Client: How does a small protein grip a helical surface where greasy side chains lie among charged ones? My target is a XamI family restriction endonuclease from Actinomycetota.

The target sequence: MTDDLPKRYTWLELVEMSLTMTEDFVRARHEAENHLAERYHESFEKALEDVEAVFERTKALRSLSSESGQELLISGYLQTLRNMCRPTVSEDDFKNLSDTGTVSASKFSDIGLSQSALGYLERNLNRDIFSWLDADTAPTDSERHAAAVAVAALAAEQKTKTLMRGSSSKRQEQAVREALIARCGLKSVASKSFELLSNGPGKGELFDRETLVAGTKADVVLGLYDGRIMCLECKVSNSEVNSFKRLNHEAVDKVKKWAGSFGKQCVSGVVIQGCFKAANLVSAQDDGAYLFCSSNLTPLIDFINGTKSE

The starting minibinder: SLSEYFKQDPGLSGDENMEELRRIYKGYAERNGLDPDLLSIVRRLFSAILNDELFQRLFIQSLVEYLDRR

Consultant: It has to cover the nonpolar patches without burying charges unpartnered. Every structure and outcome I describe comes from prediction, not from measurement.

Client: The first step is F55L, in the binder's third helix. What happens?

Consultant: It is predicted to be damaging. Leucine meets the same target residues as phenylalanine, Y40, E157, T160 and K161, but the binder shifts and its L54 leaves target E33 and M164. A flat ring may fit better between that tyrosine and the carbon stretches of the polar side chains.

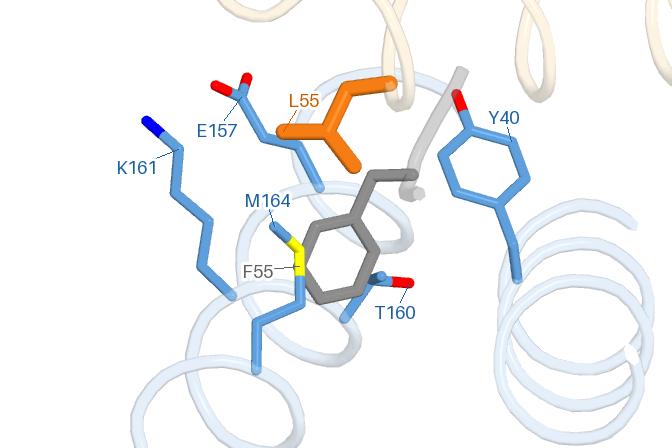
F55L is shown with the old side chain gray, the new one orange, and target Y40, E157, T160, K161 and M164 blue. Each close-up shows one of several predicted models, with close polar atoms joined by dashes; the text counts only contacts that most of the models share.

Client: And F55W?

Consultant: That is also predicted to be damaging. Tryptophan keeps the old partners, reaches target M164 and hydrogen-bonds to E157. Other contacts rearrange, however, with binder F46 losing target V149 and A150. The larger ring may be accommodated at a cost elsewhere.

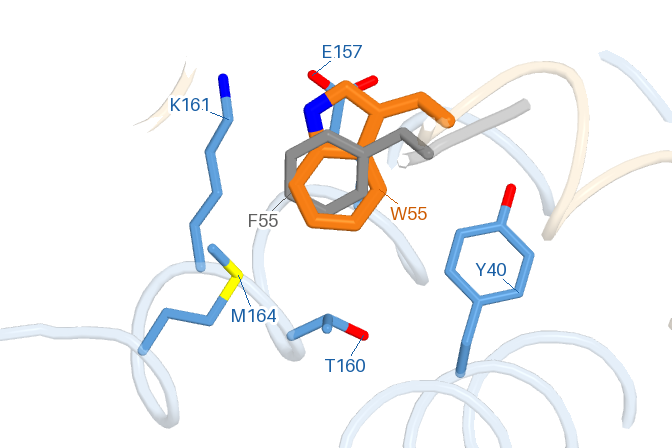
F55W appears beside target Y40, E157, T160, K161 and M164.

Client: What about Y66A, farther along that helix?

Consultant: The mutation is predicted to be damaging. Tyrosine rests against target F44 and L48, which alanine only grazes, probably leaving that hydrophobic patch poorly covered.

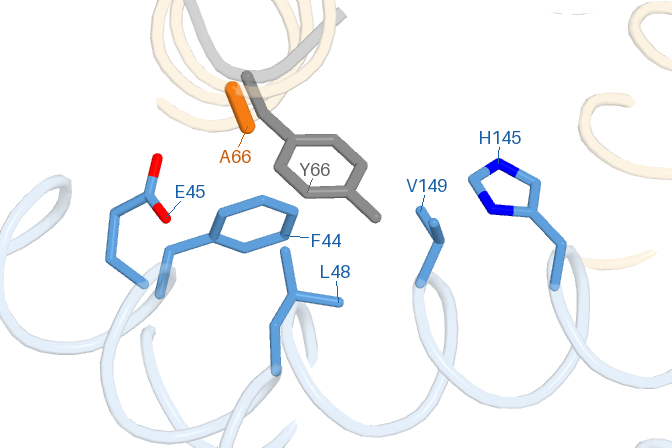
Y66A is drawn with target F44, E45, L48, H145 and V149.

Client: How does R57M, also in helix three, fare?

Consultant: It is predicted to be damaging. Arginine forms a salt bridge with target E33, whereas neutral methionine finds no lasting partner. The binder moves, and its Y25 loses target H145, suggesting that the charge pair helps position this design.

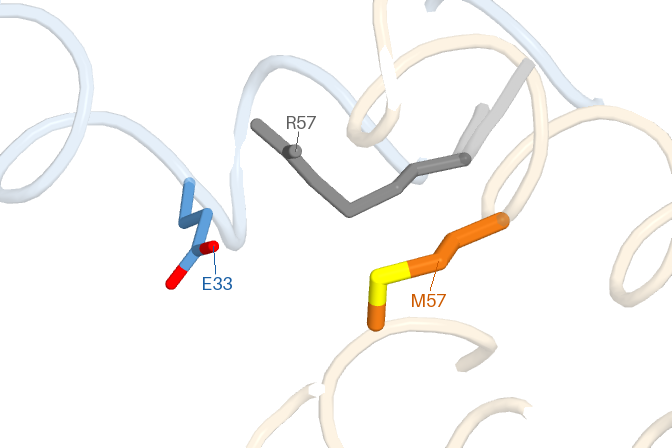
R57M is shown with target E33.

Client: And S62L, in the same helix?

Consultant: This one is predicted to be severely damaging. Serine nestles among target Y40, H41 and F44, hydrogen-bonding to H41. With leucine, the binder cannot be placed reliably, so there are no new contacts to read. Crowding and loss of the hydroxyl are plausible causes.

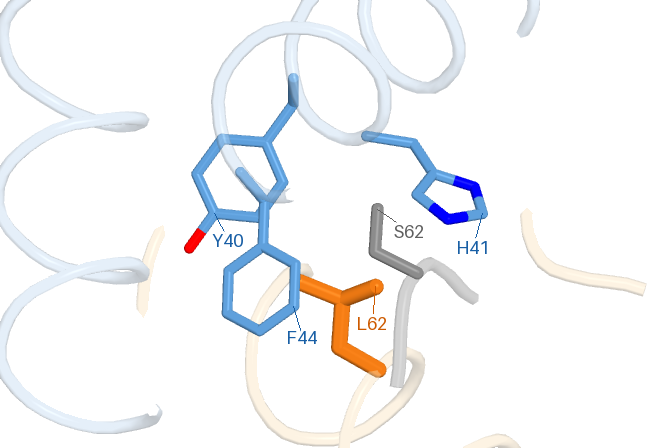
S62L appears with target Y40, H41 and F44.

Client: What does D37E do in helix two?

Consultant: It is predicted to be advantageous, and this design replaces the start as the running best. Aspartate has no stable target contact. The longer glutamate approaches target E143, a like charge, while binder L54 loses target M164. These contacts don't explain the gain.

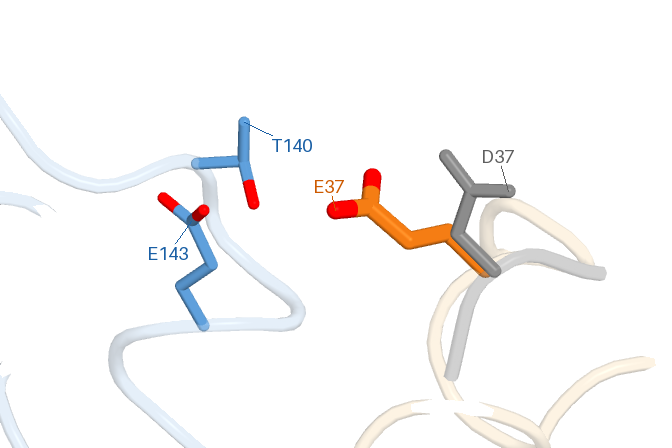
D37E is drawn with target T140 and E143.

Client: With E37 carried forward, what about F55V?

Consultant: Valine is predicted to be severely damaging. Of phenylalanine's partners it retains only target E157, and the binder shifts, separating its Y25 from target H145. A short, branched side chain probably cannot span this site, and valine also suits helices poorly.

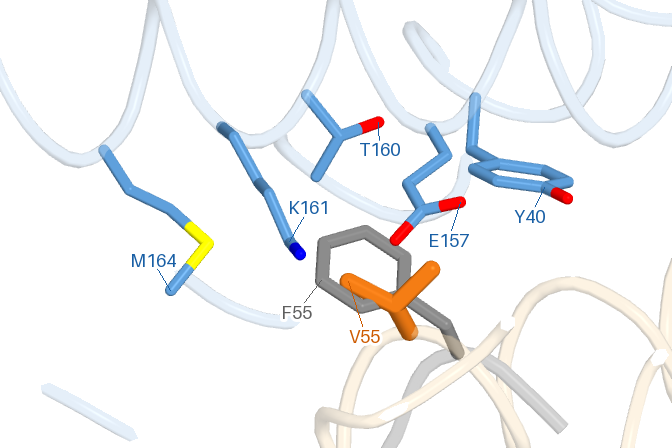
F55V is shown beside target Y40, E157, T160, K161 and M164.

Client: And Q8P, in a loop near the binder's N-terminus?

Consultant: This step is predicted to be advantageous, so the running best now carries Q8P/D37E. Neither glutamine nor proline steadily touches the target. Elsewhere, binder D35 gains a hydrogen bond to target S142, and binder L38 and L63 meet target A146 and V149, respectively. Binder E37 no longer sits near target E143, though binder Y25 loses target H145. Proline may act indirectly by restricting the loop.

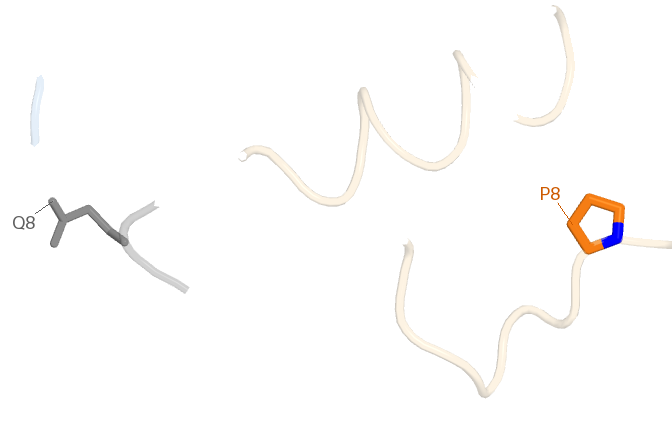
Q8P is shown with the old binder laid onto the new pose and no target residue close enough to draw.

Client: What happens with Y66T?

Consultant: It is predicted to be tolerated, about level with the running best, which keeps tyrosine. Here Y66 touches target L48 and V149 and hydrogen-bonds to H145. Threonine instead meets F44 and hydrogen-bonds to E45. Unlike alanine earlier, it seems to find enough replacement contacts.

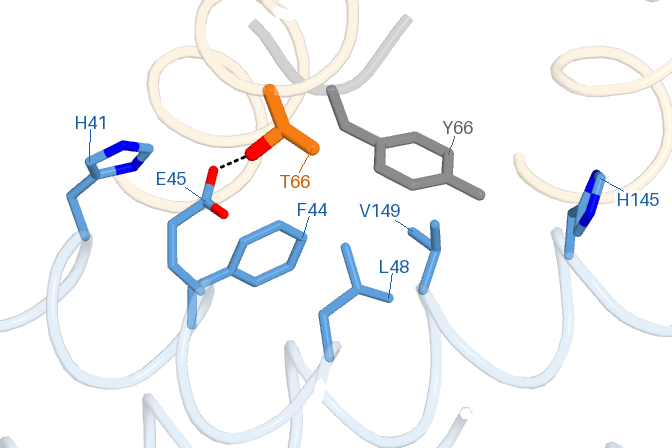
Y66T appears with target H41, F44, E45, L48, H145 and V149.

Client: How about L45V, in helix two?

Consultant: Shortening that side chain is predicted to be damaging. Leucine lies against target I129 and A146, while valine merely brushes D128, I129 and A150. Being hydrophobic is apparently insufficient without the reach.

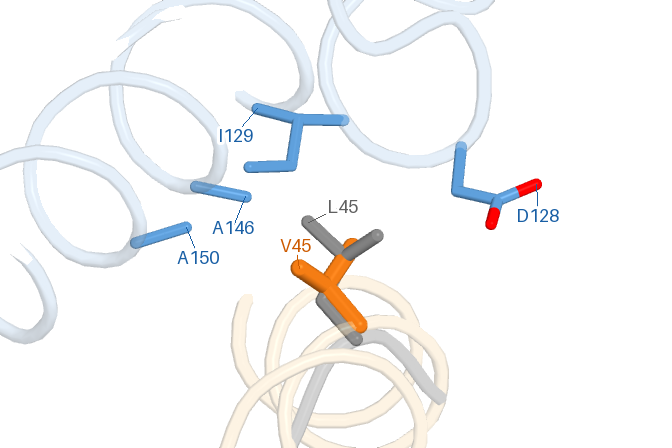
L45V is drawn with target D128, I129, A146 and A150.

Client: What does F55Y do?

Consultant: Tyrosine is predicted to be tolerated, with no clear gain, so phenylalanine stays. Both contact target Y40, E157, T160 and K161. The shared six-membered ring seems to supply the fit, with the hydroxyl adding little.

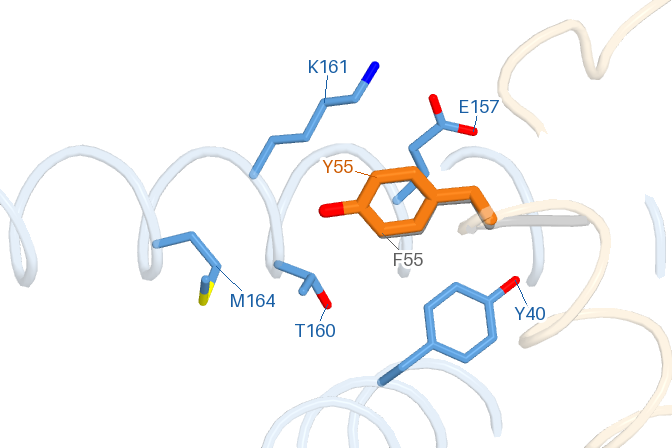
F55Y is shown among target Y40, E157, T160, K161 and M164.

Client: And F55L, now on the Q8P/D37E background?

Consultant: Again it is predicted to be damaging. Leucine keeps all of phenylalanine's partners, so the contacts alone don't explain it. It may fill the same space less completely than a ring.

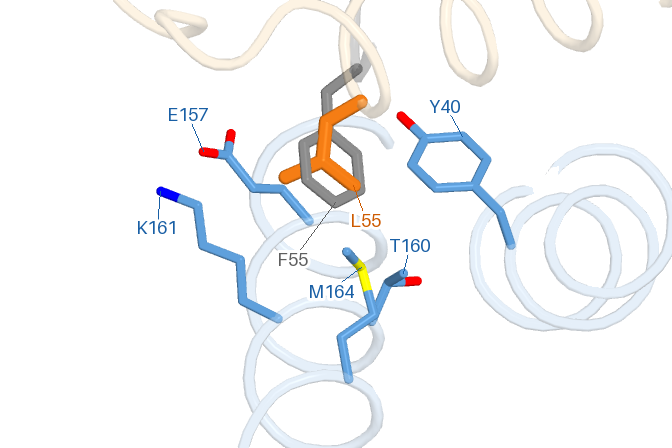
F55L appears beside target Y40, E157, T160, K161 and M164.

Client: What about L58Y, one helical turn along?

Consultant: That mutation is predicted to be tolerated, leaving the running best unchanged. Leucine sits against target A37 and Y40. Tyrosine keeps both and adds L36, so there seems to be spare room but little reward for filling it.

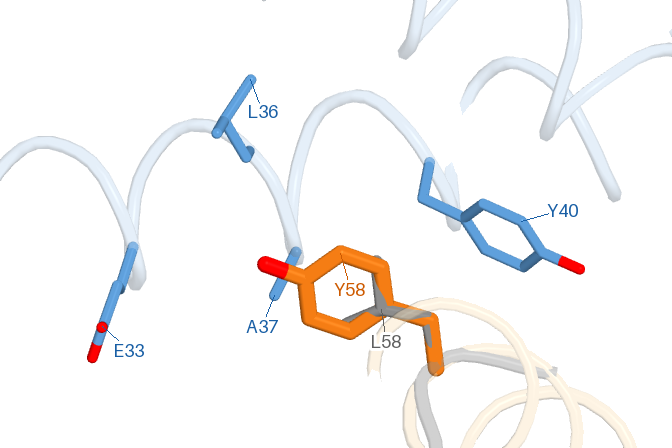
L58Y is drawn with target E33, L36, A37 and Y40.

Client: How does F55R fare?

Consultant: It is predicted to be severely damaging. Arginine forms a salt bridge with target E157 and touches M164, but gives up Y40, T160 and K161. Binder R57 also loses its bridge to target E33. The new charge pair apparently cannot replace the ring's packing.

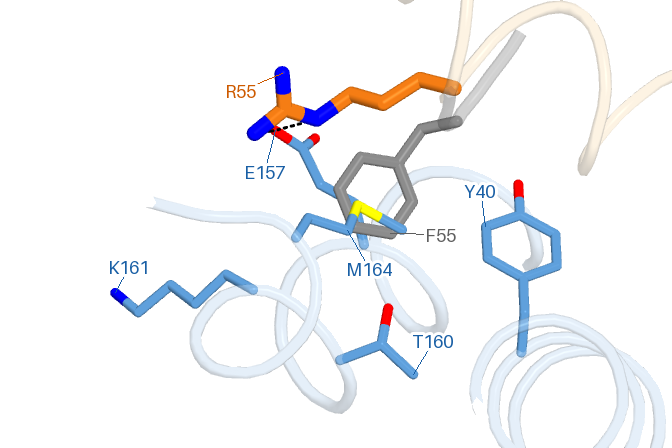
F55R is shown with target Y40, E157, T160, K161 and M164.

Client: And D52E, in the loop before helix three?

Consultant: The step is predicted to be tolerated, but it makes little difference and isn't kept. Aspartate pairs with target R29, whereas glutamate pairs with K161 and approaches the like-charged E157. Binder R57 loses target E33. These electrostatic changes may roughly cancel.

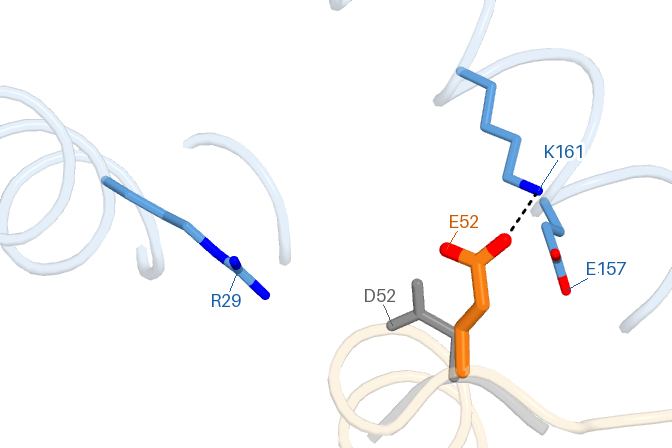
D52E appears with target R29, E157 and K161.

Client: What happens with L58F?

Consultant: Phenylalanine is predicted to be tolerated, about even with leucine, which stays. Like tyrosine, it adds target L36 to A37 and Y40, again suggesting a site that accepts several large side chains.

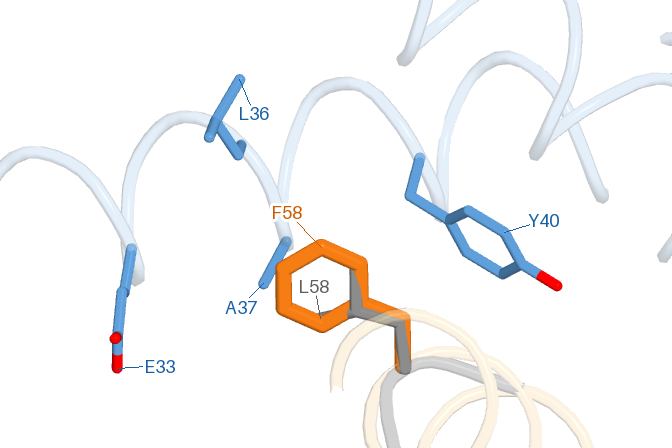
L58F is drawn beside target E33, L36, A37 and Y40.

Client: Which design is best overall?

Consultant: Q8P/D37E, which is predicted to be far better than the start and has a confidently modelled interface, although neither mutated residue steadily contacts the target there.

Its sequence: SLSEYFKPDPGLSGDENMEELRRIYKGYAERNGLDPELLSIVRRLFSAILNDELFQRLFIQSLVEYLDRR

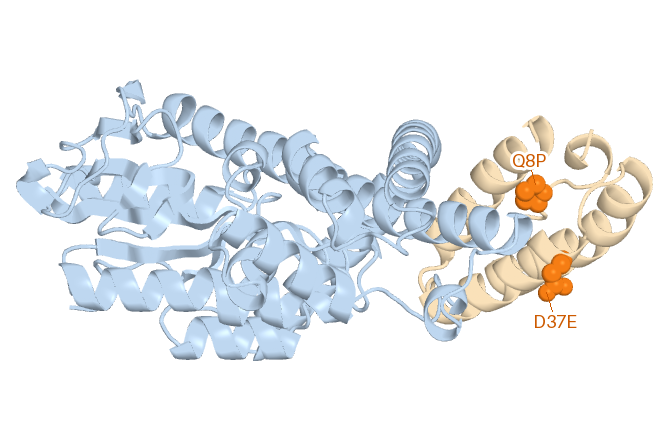
The whole final complex shows the target pale blue, the binder pale orange, and the side chains changed by Q8P/D37E as orange spheres.

Client: So what does this target want from a binder?

Consultant: The predictions favor two helices with a closely fitted hydrophobic face and polar contacts around it. In binder helix two, L38, I41, V42, L45 and I49 cover the region around target A146 and A150, and position 45 prefers leucine's reach to valine's.

In helix three, position 55 favors phenylalanine or tyrosine against target Y40, E157, T160 and K161. Position 58 accepts leucine or either of those rings, while binder F59, never varied, covers target F44, V149 and A153. Position 62 favors small, polar serine over leucine, and 66 accepts tyrosine or threonine, both able to pack and hydrogen-bond. Binder D52, R57 and R69 pair with target R29, E33 and E45, respectively.

The predictions argue against aliphatic residues, tryptophan or arginine at 55, leucine at 62, alanine at 66 and methionine at 57. They favor keeping P8 and E37, so positions outside the contact face deserve attention too.